Q: The target is poly(3-hydroxybutyrate) depolymerase from Rhodocyclales, possibly just one domain of it: MSDIVITRKHTLGLRKARAAAERVAADLQARFDLVYTWSDSNSLVFDRPGVAGQLALARHEVALTVRLGLFYRPFRAALEDEIHAYFDREFAG

The starting binder is a nanobody, numbered sequentially along its chain: QVQLVESGGGLVQAGGSLRLSCAASGRIFSILQSAWFRQAPGKEREFVAAVRRGGSTLYADSVKGRFTISRDNAKNTVFLQMNSLKPEDTAVYYCAALIRYDRDGTIVIGLYWGQGTQVTVSS

A: All the structures and binding effects discussed here are computed, not measured.

Q: Is the binder with R103→K, in CDR3, predicted to be worse than the starting design?

A: No, it is equivalent. Binder R103 hydrogen-bonds to the backbone of target A30, whereas lysine keeps the charge but finds no lasting partner. That bond appears dispensable, and the starting design remains the current lead.

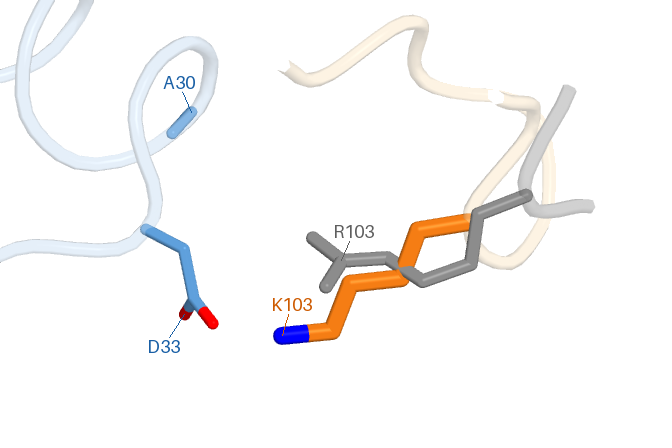
R103→K beside target A30 and D33, with the old side chain gray, the new one orange and target residues blue. In every panel, a dashed line is a polar contact in that particular model; the text follows the consensus of the predictions, so the two can differ.

Q: Is R100→N, also in CDR3, likely to strengthen binding?

A: No, it is probably neutral. The shorter, uncharged asparagine gives up the salt bridge to target E82, and binder V108 loses its contact with target R31. These losses seem to cost little, and R100 stays.

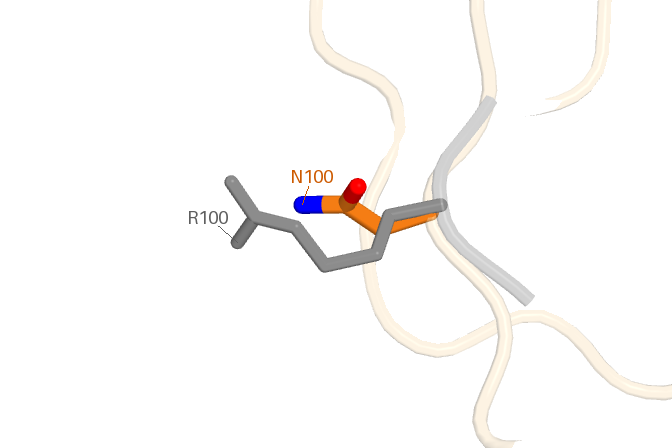
R100→N, with the old binder laid onto the new pose and no target residue near enough to draw.

Q: Should I prioritize V108→P in CDR3?

A: There is no particular reason to, as predicted binding is about the same. Valine rests against target R31, which proline only grazes. Binder I109 also loses its backbone hydrogen bond to that residue, and binder F37 its contact with target P74. The contacts don't explain why this is tolerated. The current lead stands.

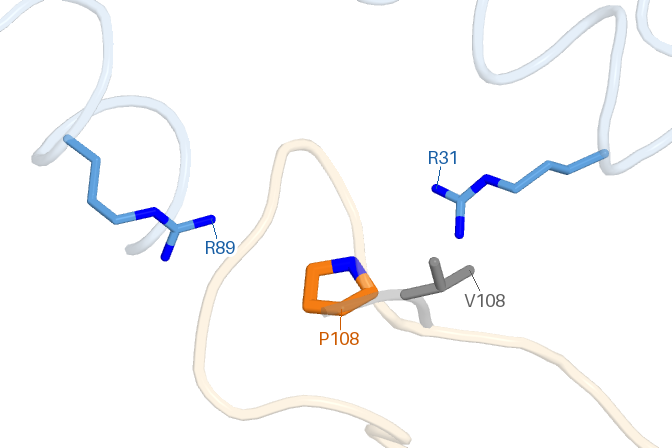
V108→P with target R31 and R89, the old binder laid onto the new pose.

Q: In which direction, if any, does G110→R in CDR3 move binding?

A: Upward: predicted binding improves, and this mutant becomes the current lead. Glycine makes no stable contact, and the arginine sits near target R48. Like charges ordinarily repel, so the contacts do not account for the gain.

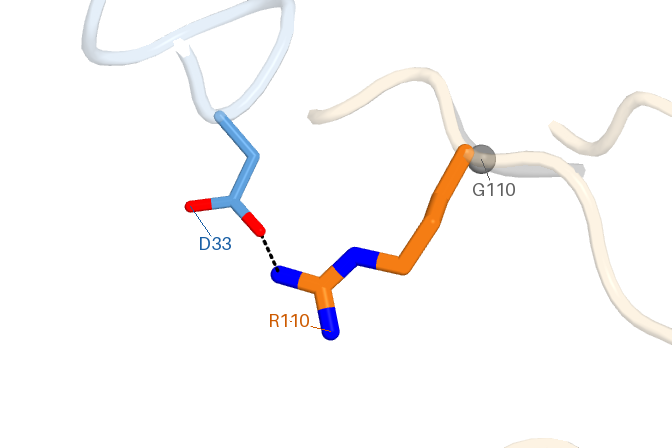
G110→R beside target D33.

Q: What is the predicted consequence of Q33→A in CDR1?

A: Improvement. Glutamine hydrogen-bonds to the backbone of target P74 and lies against target F75. Alanine keeps only the F75 contact, while binder F37 loses its own contact with that ring. A small nonpolar group may suit this greasy spot better than an amide that must shed water to fit. The substitution joins R110 in the current lead.

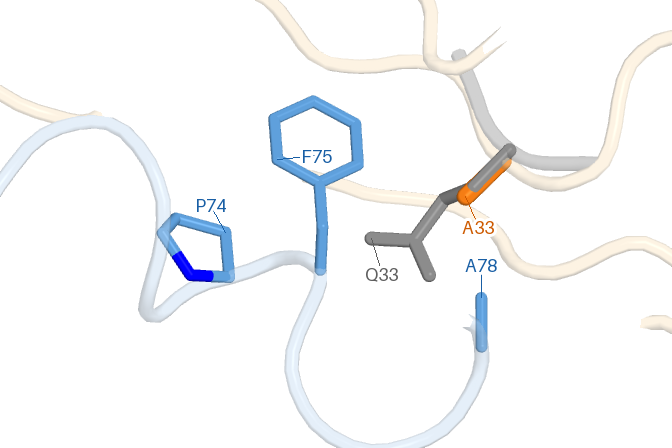
Q33→A with target P74, F75 and A78.

Q: Weaker or stronger: the binder with L98→K in CDR3?

A: Much weaker, by prediction. Leucine nestles against target F75 and L79. With lysine the binder adopts a different pose, in which the new side chain meets target F71 and hydrogen-bonds to Y72. The original hydrophobic patch probably accommodates a charged group poorly, so L98 stays.

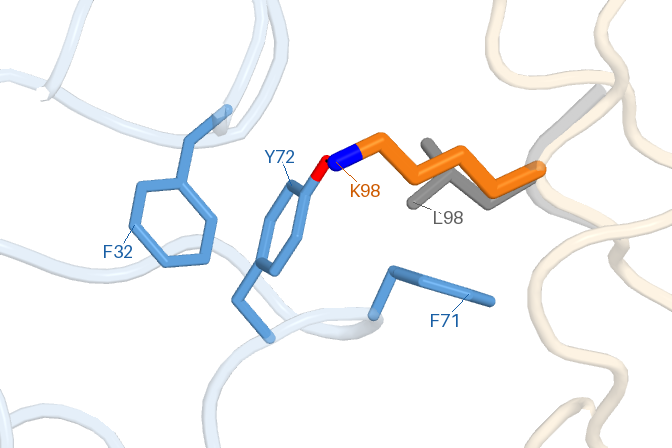
L98→K with target F32, F71 and Y72, the old binder laid onto the new pose.

Q: Is the T106→N mutant, in CDR3, expected to bind worse than the current lead?

A: No, about equally well. Neither small polar side chain holds a contact with the target, which fits the lack of an effect. The current lead keeps its threonine.

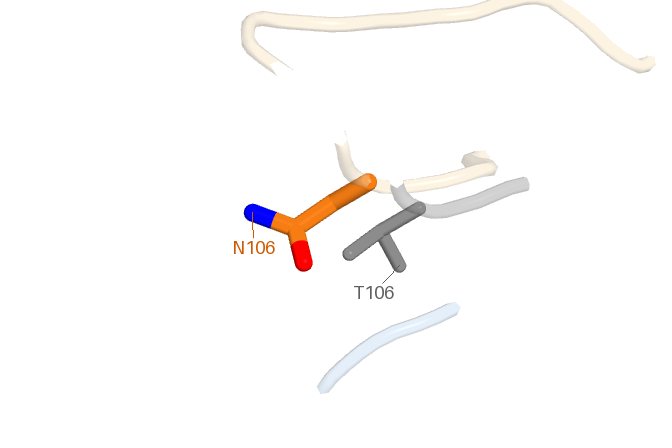
T106→N, with no target residue near enough to draw.

Q: Are I107→V and V108→K, together in CDR3, likely to strengthen binding?

A: Yes, likely, and both enter the current lead. I107 only brushes target R31, and valine brushes both A30 and R31. At binder position 108, valine's contact with target R31 gives way to a hydrogen bond from lysine to the A30 backbone. Binder R110 gains a hydrogen bond to the target R31 backbone, while binder R103 loses a salt bridge with target D33. Positive side chains may suit the backbone carbonyls at this helix end, but neither substitution can be credited alone.

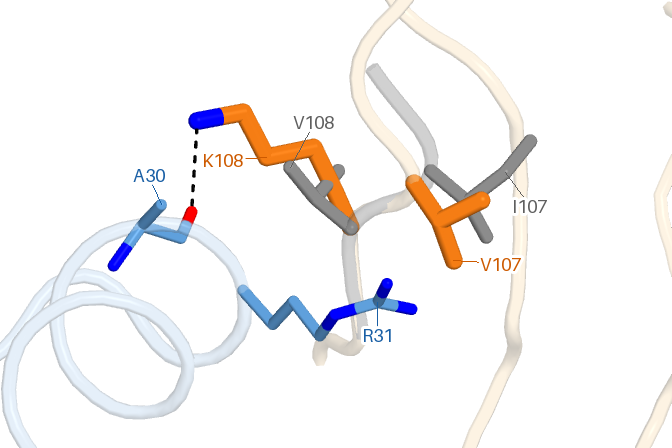
I107→V and V108→K with target A30 and R31.

Q: Should I prioritize L32→N in CDR1?

A: No, deprioritize it, because predicted binding falls. Leucine leans against target E82, and asparagine hydrogen-bonds to it instead. Binder K108 also gains a salt bridge to target D33. These polar interactions compete with water and perhaps cannot repay the lost nonpolar contact. L32 is retained.

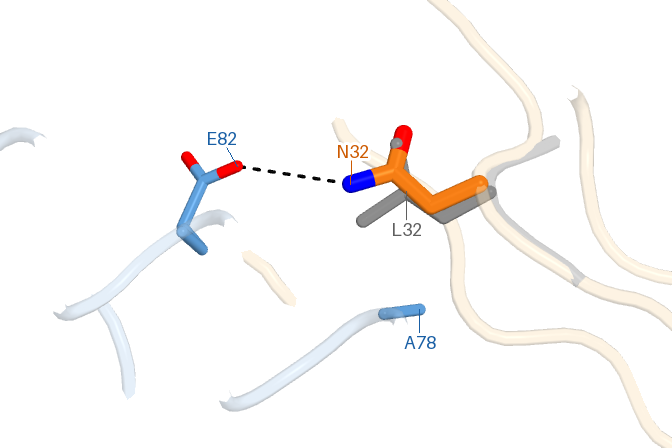
L32→N with target A78 and E82.

Q: Which way, if any, does binding move with R52→E in CDR2?

A: Neither way, according to the prediction. Arginine lies against target A77, while glutamate only skims A77 and A78. Tolerance of a charge reversal suggests that this position contributes little. The current lead keeps R52.

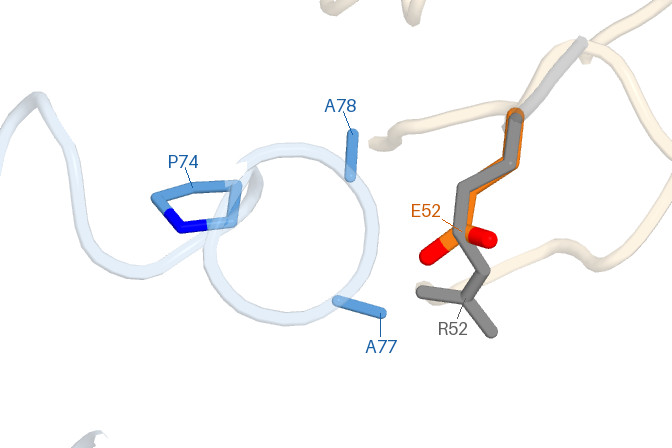
R52→E with target P74, A77 and A78.

Q: What is predicted for T106→N now that the current lead carries V107 and K108?

A: Improvement. Threonine here lightly touches target A30, and asparagine has no persistent contact, so the contacts offer no explanation. The same substitution is neutral in the earlier background, which may mean that its effect depends on its CDR3 neighbors. N106 is carried forward.

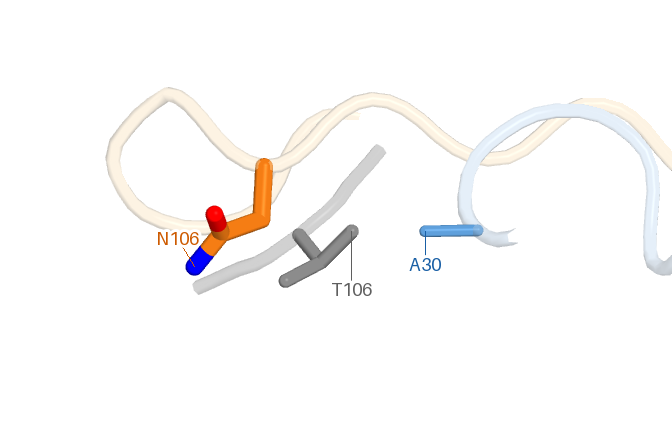
T106→N beside target A30.

Q: Weaker or stronger: the binder with L98→N?

A: Far weaker, in the model. Leucine's contacts with target F75 and L79 are replaced by contact with F71 and a hydrogen bond to Y72, and the pose shifts. Binder L32 comes away from target E82, and binder A33 and A35 from target F75. Binder F37 and R45 now reach target L70, and binder A50 reaches target F75. Since neutral asparagine fares badly just as lysine does, the likely problem is losing leucine's hydrophobic fit, beyond any effect of charge. L98 stays.

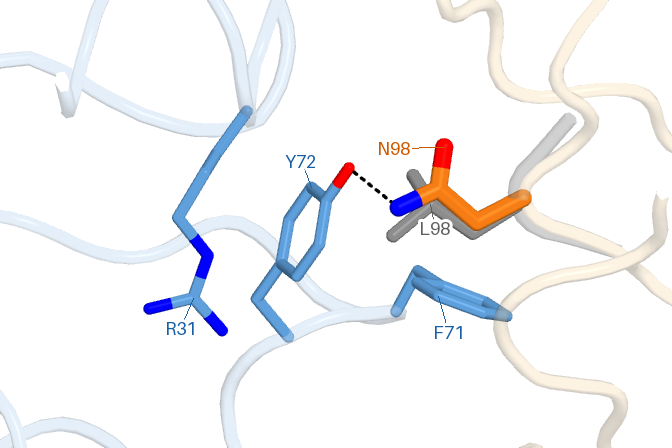
L98→N with target R31, F71 and Y72, the old binder laid onto the new pose.

Q: Is the K108→W mutant predicted to bind worse than the current lead?

A: Yes, it is worse, and lysine remains. In this background both side chains only graze target A30 and R31, so tryptophan's bulk buys no extra packing. Binder I109 loses its packing against target R31, although binder R110 gains a hydrogen bond to the target A30 backbone and binder R100 moves clear of R31's like charge. The large ring may unsettle the loop, but the contacts are inconclusive.

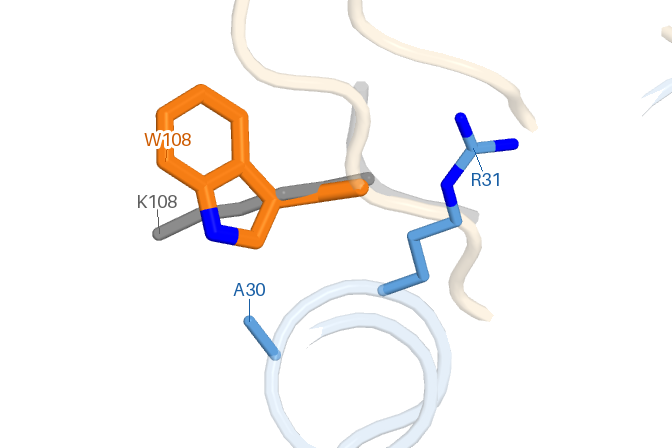
K108→W with target A30 and R31.

Q: Is L58→Y in CDR2, combined with R100→N, likely to strengthen binding?

A: No, it probably weakens it, and neither is kept. L58 has no regular partner, whereas tyrosine sits against target P74 and hydrogen-bonds to its backbone. N100 trades the salt bridge to target E82 for a hydrogen bond to target R31, removing a like-charge pairing. Binder R53 takes up E82, and binder K108 and R110 form salt bridges with target D33. However, binder V107 loses contact with target R31, and R110 loses both its bond to that residue's backbone and its packing against D33.

That rearrangement may be the cost. R100→N alone is neutral in the starting design, but the background differs, so the tyrosine cannot simply be blamed.

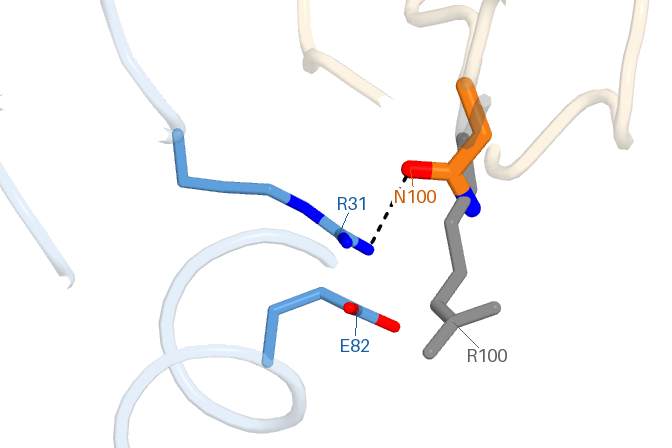
R100→N with target R31 and E82.

Q: Should I prioritize A50→I in CDR2 together with R110→Y?

A: No, predicted binding falls, so the current lead stands. Alanine hardly reaches target P74, while isoleucine contacts both P74 and F75. Tyrosine still lies against target D33 and hydrogen-bonds to it, but lacks arginine's bond to the target R31 backbone. Binder F37 gains contact with target F75, binder K108 pairs with target D33, and binder V107 swaps packing against target R31 for a backbone hydrogen bond. Binder R52 loses a salt bridge to target D81, and binder R100 leaves the vicinity of target R31. Losing the helpful arginine is a plausible cause, though crowding by isoleucine could also contribute.

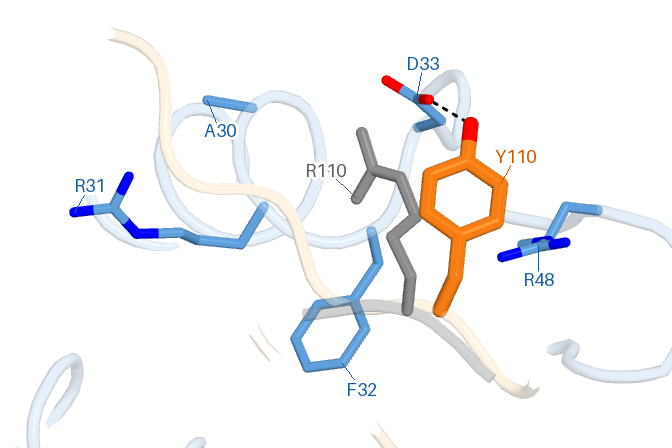
R110→Y with target A30, R31, F32, D33 and R48.

Q: In which direction, if any, do L98→I and R100→P together move binding?

A: Sharply downward, by prediction, and neither is adopted. Isoleucine keeps target F75 but misses L79. Proline makes no sustained contact, giving up both the salt bridge to target E82 and the like-charge approach to R31. Binder I109 loses its packing against target R31, and binder R110 its hold on R31 and D33. New salt bridges from binder R53 to target E82 and binder K108 to target D33, plus a backbone bond from binder V107 to target R31, apparently don't compensate. Isoleucine's branching could spoil the fit, or proline could distort CDR3, and this mutant cannot separate the two.

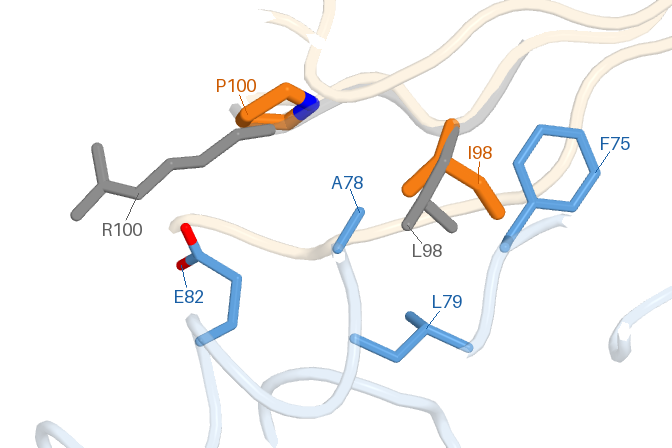
L98→I and R100→P with target F75, A78, L79 and E82.

Q: Which design is best overall?

A: The current lead, carrying Q33→A, T106→N, I107→V, V108→K and G110→R. It is predicted to bind far better than the starting design, with a confidently modelled interface: QVQLVESGGGLVQAGGSLRLSCAASGRIFSILASAWFRQAPGKEREFVAAVRRGGSTLYADSVKGRFTISRDNAKNTVFLQMNSLKPEDTAVYYCAALIRYDRDGNVKIRLYWGQGTQVTVSS

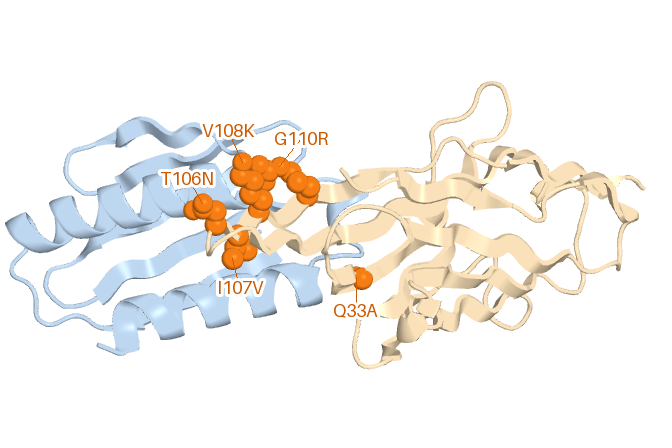
The final complex, with the target pale blue, the binder pale orange and side chains that differ from the start as orange spheres.

Q: What does this target want from a binder?

A: The predictions favor nonpolar cover for the target's F71, Y72, P74, F75 and L79. Binder L98 appears central, with alanines at 33 and 35 and L111 also meeting target F75. Framework residues F37, R45, F47 and W113 cover target F71 and P74, though they are not varied here. At binder position 32, leucine is preferred to asparagine, even beside target E82.

Around target A30 to D33, the predictions favor a CDR3 that engages the backbone, with hydrophobic I109 and arginine at 110 both bonding to target R31. They also favor V107 and K108 as a pair, and N106 alongside them. The arginines at binder positions 52, 100 and 103 seem individually less important.

They argue against polar or charged residues at binder position 98, tryptophan at 108, and the pairs Y58 with N100, I50 with Y110, and I98 with P100. Extra hydrogen bonds and salt bridges do not reliably improve predicted binding here, especially when existing packing is lost.